Designing a minibinder for an XRE family transcriptional regulator

The target was an XRE family transcriptional regulator from Bifidobacterium pseudolongum.

Target sequence: MSKPTQLSETEKGVRDFIRAQMGLHGENGFSLSKKTGRSYTYTRERVEGLRAWTIADVDTLSALWGIPVLEFFSQAVKLR

Starting binder, 80 residues: GPKVTLQPEKGDTDKFEGENFTAIMDLFEENGKVKAKLTLKKGKKPSKEDIEEIRKLMKKHMPDISDEVFEEAIEELLNQ

In silico complex, binder last:
């Protein structure tokens, strides 16, 4: 079990962007974990904000959803 | 969607440390139903106390997964 960390405002924005995209694509933590190849626990912790999504995670989700990497960060900044 | 060669990250597992064992949970889908396989690294049959600890660990780390999935996995473990 990983210790929870405090997410930066940018990290929170990326999390919120990903959660919104999950809703639009009909993903939950289990289905997303299967599509990314990460464990259920890894995925849940990031969806819930206990851990930050890494840049590599953003790359994976960018490819999965066809969304440019920069959009994950630009929209998150605007939401603050 | 765009055609990209995805390289999902591999190598993590849903792994939980108990007092006297390591539990590995493999979540998968079979016929549209979420299922689990539970493996213990203990070398001996789990005690009743180990099983209670397993239940607590799984509810803590996998709160979205139904109790039925866990109980079926525990039953299969005990019937090996």
């Amino acid at each position: 079990m990983s210790k929870p960390t405090q997410l930066s405002e940018t990290e929170k924005g990326v999390r919120d962007f990903i959660r919104a995209q999950m809703g639009l694509h009909g993903e939950n933590g289990f289905s997303l974990s299967k599509k990314t190849g990460r464990s259920y626990t890894y995925t849940r912790e990031r969806v819930e904000g206990l851990r930050a999504w890494t840049i590599a995670d953003v790359d994976t989700l960018s490819a999965l959803w066809g969304i440019p990497v920069l959009e994950f960060f630009s929209q998150a900044v605007k939401l603050r | 969607g765009p055609k990209v060669t995805l390289q999902p990250e591999k190598g993590d597992t849903d792994k939980f440390e108990g007092e006297n064992f390591t539990a590995i949970m493999d979540l998968f889908e079979e016929n549209g139903k979420v299922k689990a396989k539970l493996t213990l690294k203990k070398g001996k049959k789990p005690s009743k106390e180990d099983i209670e600890e397993i239940r607590k660990l799984m509810k803590k780390h996998m709160p979205d997964i139904s109790d039925e999935v866990f109980e079926e996995a525990i039953e299969e473990l005990l019937n090996q």

Every structure and outcome here came from computed models of the complex, and none was measured.

1. The first trial combined D12N and F28G. In a binder loop, Asp12 formed a salt bridge with target Arg38 and hydrogen-bonded to the backbone of target Ser39, while Phe28 on strand 3 grazed target Phe30 and Lys34. The variant was predicted to underperform the starting design, which remained the current lead. No reliable pose emerged. Losing the charge or loosening the strand with glycine could each have been responsible.

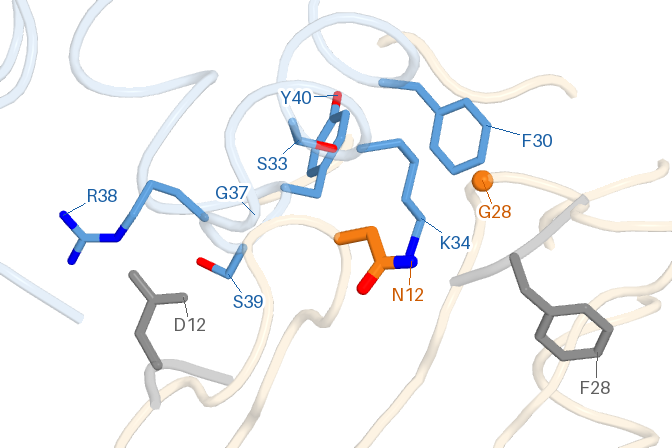
D12N and F28G overlaid on the earlier pose near target Phe30, Lys34 and Arg38, with old side chains gray, new ones orange and target residues blue. Here and below, any dashes link polar atoms that lie close in one sampled model; the description keeps to bonds found in a majority of the models.

2. Next came D14M and P63L. Binder Asp14, on strand 2, hydrogen-bonded to target Ser39 and Thr41 and to the backbone of Tyr40 and Thr41; the binder's loop residue Pro63 rested against target Arg44. The pair destabilized the modelled complex and left its geometry uncertain. Methionine cannot reproduce aspartate's hydrogen bonds, a plausible cause.

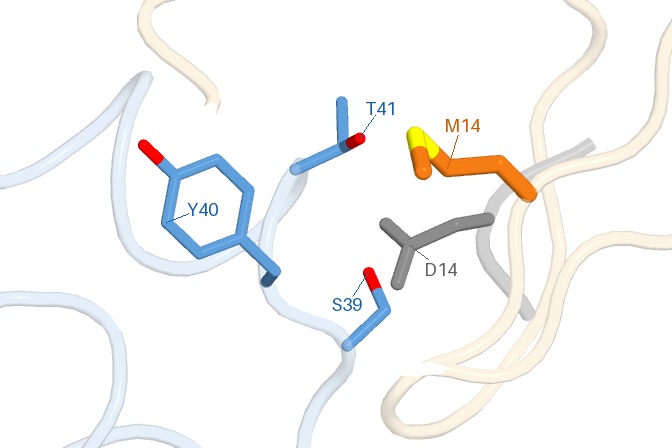
D14M overlaid on the earlier pose beside target Ser39, Tyr40 and Thr41.

3. D14W and P63E altered the same binder positions, facing target Ser39 to Thr41 and Arg44. The expected effect on binding was unfavorable, and the binder could not be placed with confidence. Glutamate might suit a nearby arginine, so the likelier culprit was bulky tryptophan in a small polar site.

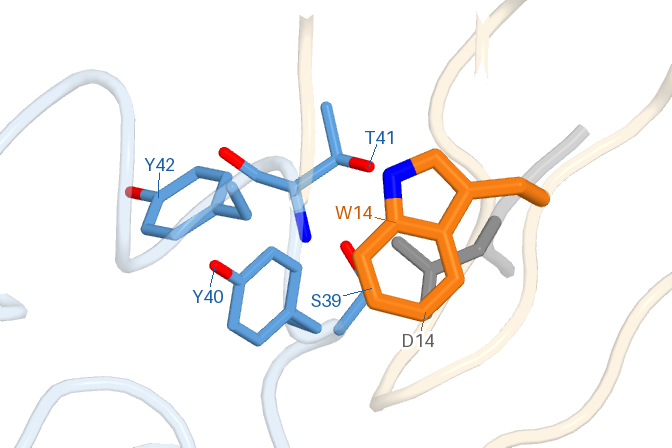
D14W overlaid on the earlier pose beside target Ser39 through Tyr42.

4. F16M and E29P changed binder strands 2 and 3, where Phe16 brushed target Thr41 and Glu29 lay against target Phe30. The variant was predicted to perform like the current lead and was not kept. Pro29 still touched Phe30, suggesting that this contact needed no charge, and Met16 had no lasting partner. Binder Pro8 reached target Tyr42, and binder Asp12 and Asp26 formed salt bridges with target Lys34, but Asp14 lost its bond to the target's Tyr40 backbone.

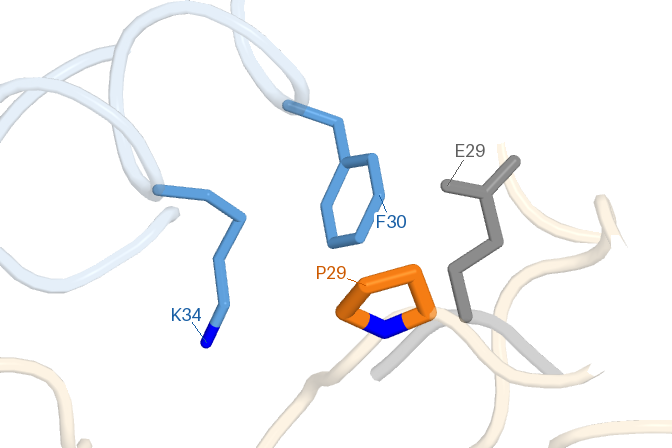
E29P beside target Phe30 and Lys34.

5. D14P and F28L replaced the binder's hydrogen-bonding aspartate and the ring that skimmed target Phe30 and Lys34. The outcome was a less stable predicted complex, without a dependable pose. Proline lacks a polar side chain and can distort a strand, so it probably hurt, although the leucine may have contributed.

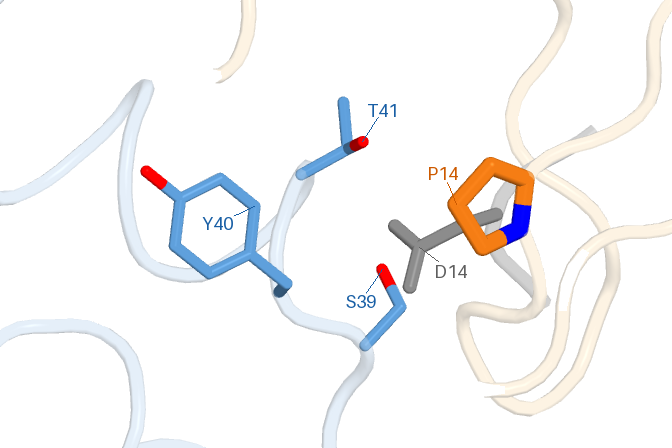
D14P overlaid on the earlier pose near target Ser39, Tyr40 and Thr41.

6. F16T was paired with H61V. Binder Phe16 lightly touched target Thr41, and His61, on helix 1, hydrogen-bonded through its backbone to target Arg44. The computed effect on binding was unfavorable. No trustworthy contacts were available to explain it, though valine's poor fit in helices and lost packing around Phe16 were both possibilities.

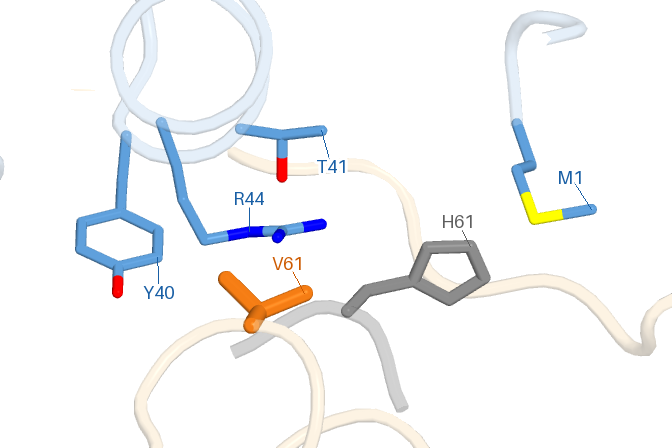
H61V overlaid on the earlier pose near target Met1, Tyr40 and Arg44.

7. P2M and E9R lay near the binder's N terminus. Pro2 had no regular target contact, and Glu9, on strand 1, just reached target Arg38. Predicted performance matched the current lead, and neither change was retained. Met2 stayed unengaged, while Arg9 lay against Arg38 and hydrogen-bonded to target Thr60. Repulsion between the arginines may have cancelled the benefit of that bond.

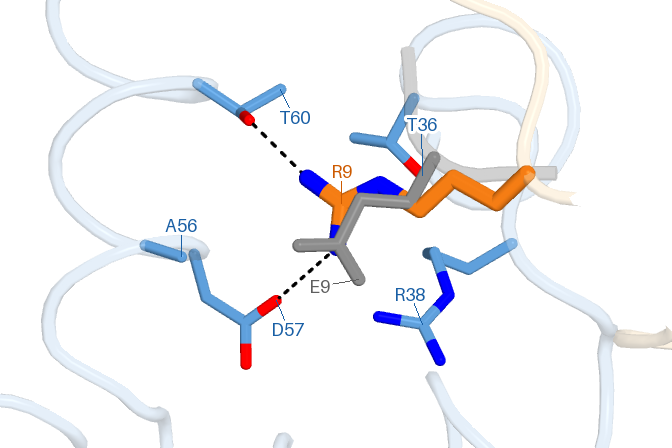
E9R near target Arg38, Asp57 and Thr60.

8. D12I and K60W replaced the binder's salt-bridge partner for target Arg38 and a helix 1 lysine that grazed target Arg44. Together they destabilized the computed complex, and no convincing arrangement was found. Hydrophobic side chains may have suited these charged surroundings poorly, but their effects could not be separated.

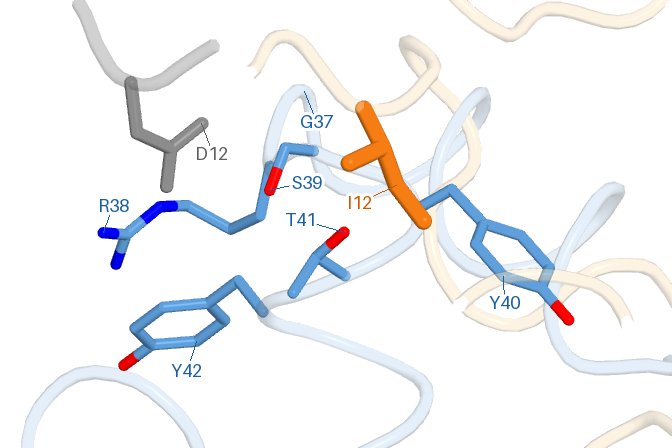
D12I overlaid on the earlier pose near target Gly37, Arg38 and Ser39.

9. F28Y and K60E changed marginal contacts, those of binder Phe28 with target Phe30 and Lys34 and of binder Lys60 with target Arg44. The predicted effect on binding was strongly favorable, and this became the current lead. Tyr28 remained peripheral and Glu60 had no steady partner, so direct contacts did not explain the gain. Elsewhere, binder Pro8 met target Tyr42, Asp12 formed a salt bridge with target Lys34, and Asp64 hydrogen-bonded to the target's Gly29 backbone, while binder His61 lost its bond to Arg44. Removing a positive charge near that arginine perhaps helped the binder settle.

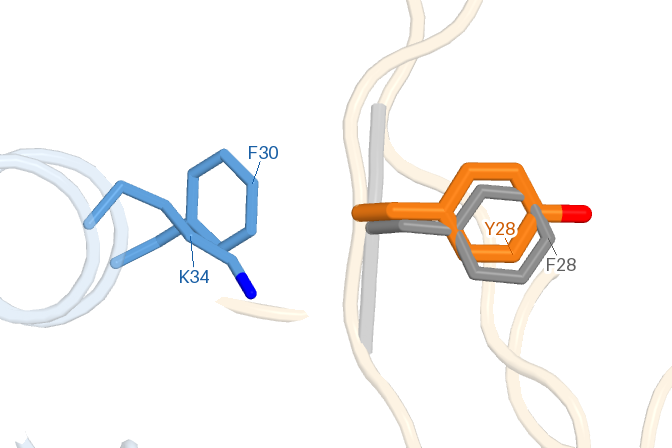
F28Y beside target Phe30 and Lys34.

10. D12N and P63L were tried on that background, where binder Asp12 paired with target Lys34 and touched Arg38, and binder Pro63 leaned on target Arg44. In the models, the variant underperformed the current lead. Asn12 kept the Arg38 contact but lost the salt bridge; Leu63 still touched Arg44 and added a backbone hydrogen bond to target Tyr40. The lost charge or a looser loop may have outweighed that addition.

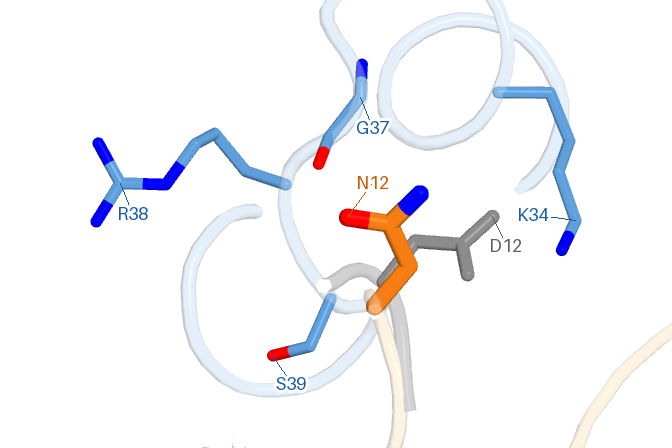
D12N near target Lys34, Gly37 and Arg38.

11. Q7K and D12Q changed binder Gln7, a strand 1 residue with no consistent target contact, and again removed the aspartate paired with target Lys34. They stabilized the predicted complex, and both were carried forward. Lys7 grazed target Ser2 and Thr41, and Gln12 lay against target Gly37 and Arg38. The salt bridge was evidently dispensable here. Glutamine's extra reach might have fitted this target loop better than asparagine, but the accompanying changes differed.

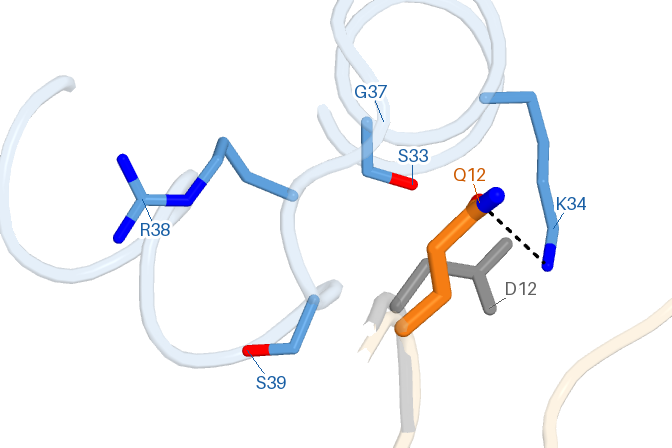
D12Q near target Lys34, Gly37 and Arg38.

12. Y28F and H61A removed the hydroxyl of binder Tyr28, at the fringe of target Phe30 and Lys34, and the ring of binder His61, which now rested on target Met1. The expected effect on binding was strongly unfavorable. Phe28 stayed marginal, and Ala61 only brushed target Tyr40 and Arg44. Binder Gln12 gained a hydrogen bond to the target's Lys34 backbone, but binder Leu6 and Asp14 lost theirs to the backbones of target Met1 and Tyr40, and Asp64 left target Asn28. The small alanine may have let the interface shift.

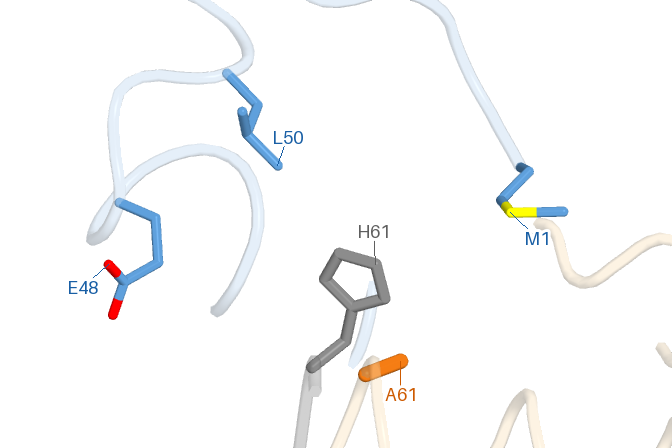
H61A near target Met1, Glu48 and Leu50.

13. Y28F returned with H61E, again replacing the binder histidine on target Met1. The variant was predicted to perform like the current lead, which stayed in place. Phe28 was still peripheral, Glu61 skimmed target Tyr40 and Arg44, and binder Leu6 again lost its backbone bond to Met1. Only position 61 differed from trial 12, which implicated alanine in that large drop. A longer polar side chain seemed sufficient, although its direct contacts did not show why.

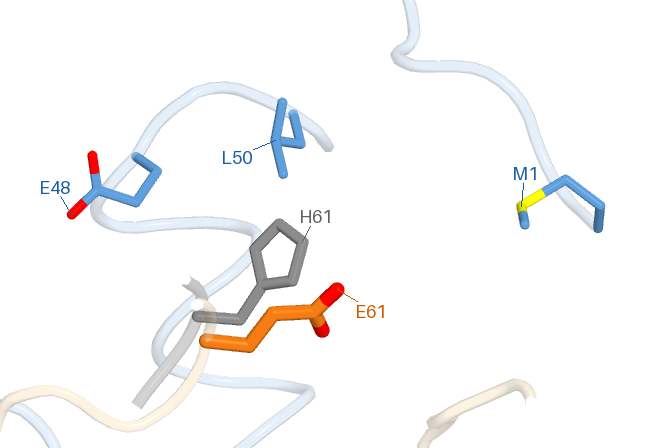
H61E near target Met1, Glu48 and Leu50.

14. Q12W and D64G altered binder loops. Gln12 touched target Gly37 and Arg38, while Asp64 contacted target Asn28, hydrogen-bonded to Tyr40 and the Gly29 backbone, and formed a salt bridge with Arg44. The modelled complex was greatly destabilized, with no credible pose. Removing the aspartate's network was a likely cause, though tryptophan could also have crowded the other loop.

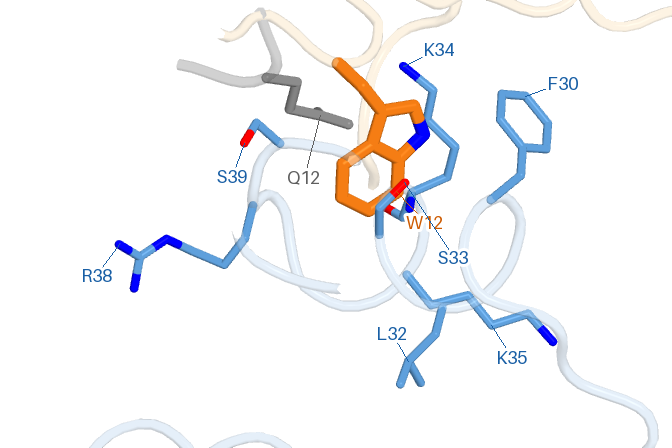
Q12W overlaid on the earlier pose near target Ser33, Lys34 and Arg38.

15. P63A and I65V trimmed binder loop residues, Pro63 against target Arg44 and Ile65 against target Phe30 and Tyr40. The computed effect on binding was unfavorable. Ala63 exchanged the Arg44 contact for a backbone hydrogen bond to Tyr40, and Val65 made no sustained contact. Valine was probably too short to reach the aromatic rings, although losing proline may also have mattered.

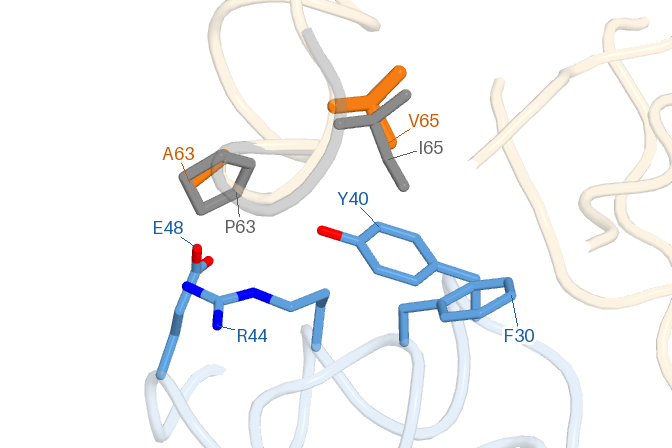
P63A and I65V near target Phe30, Tyr40 and Arg44.

16. H61E and S66D replaced binder His61, on target Met1, and Ser66, a loop residue without a regular partner. The models put the variant level with the current lead, and it was not adopted. Glu61 touched Met1 and hydrogen-bonded to its backbone, perhaps compensating for the bond binder Leu6 lost there. Asp66 did not engage the target.

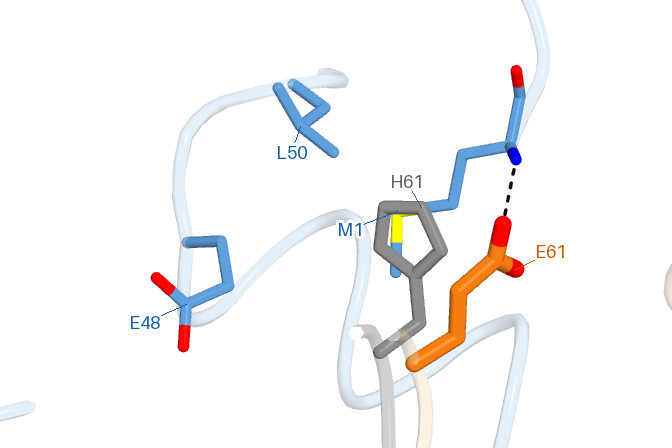
H61E with target Met1, Glu48 and Leu50.

17. L57G and D64S changed binder Leu57, on helix 1 with no stable target contact, and Asp64, which linked target Asn28, Gly29, Tyr40 and Arg44. The outcome was a far less stable predicted complex with no well-defined pose. Serine cannot supply the salt bridge, and glycine may have weakened the helix, so either could account for it.

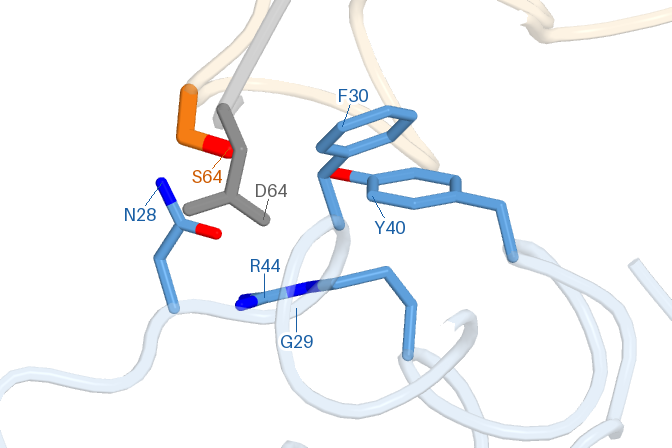
D64S overlaid on the earlier pose near target Asn28, Gly29, Tyr40 and Arg44.

18. P63D and F70H replaced the binder proline against target Arg44 and a helix 2 phenylalanine with no persistent target contact. The predicted effect on binding was favorable, and both were kept. Asp63 formed a salt bridge with Arg44, while His70 stayed off the interface. Binder His61 gained hydrogen bonds to target Glu48 and, through its own backbone, Arg44. In exchange, binder Gln12 left target Arg38, Ile65 left target Phe30, and the Asp64 backbone released target Tyr40. Charge pairing plausibly drove the gain, but P63D was never tested alone.

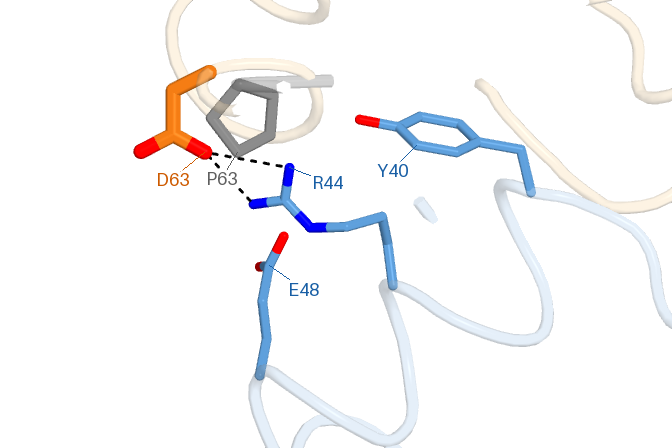
P63D near target Tyr40, Arg44 and Glu48.

The best design overall came from trial 18. It carried Q7K, D12Q, F28Y, K60E, P63D and F70H, had a confidently modelled interface, and was predicted to bind far better than the start.

Final binder: GPKVTLKPEKGQTDKFEGENFTAIMDLYEENGKVKAKLTLKKGKKPSKEDIEEIRKLMKEHMDDISDEVHEEAIEELLNQ

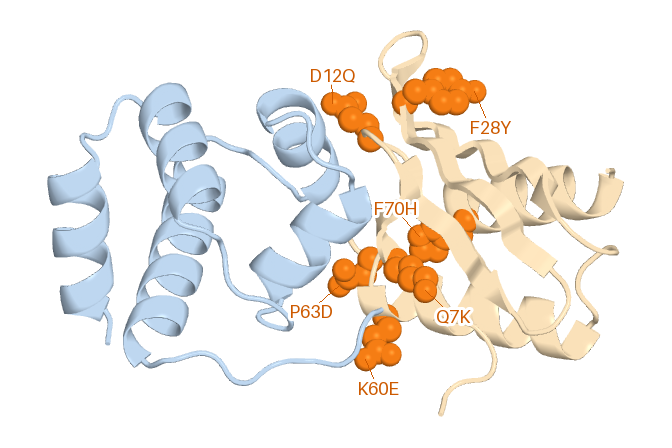
The whole final complex, with the target pale blue, the binder pale orange and side chains differing from the start as orange spheres.

The predictions favored a binder that covered target Phe30 and Tyr40 with hydrophobic side chains and placed aspartates around them. Binder Leu27, Val34, Met62 and Ile65 supplied the cover, helped by Glu29, while Leu6 and Pro8 extended it toward target Thr41 and Tyr42. Binder Asp14 hydrogen-bonded along target Ser39 to Thr41, and Asp64 tied together target Gly29, Tyr40 and Arg44. Every variant replacing either aspartate fared worse, though always with a second change present.

Near target Arg44, the favored designs were more acidic, with glutamate at binder position 60, introduced alongside Tyr28, and aspartate at 63. Binder position 61 accepted a sizeable polar residue, histidine or glutamate, and position 12 did well with glutamine alongside Lys7. The models argued most directly against alanine at 61. More tentatively, they disfavored valine at 61 or 65, large hydrophobic residues at 12, and glycine within the binder's strands or helices.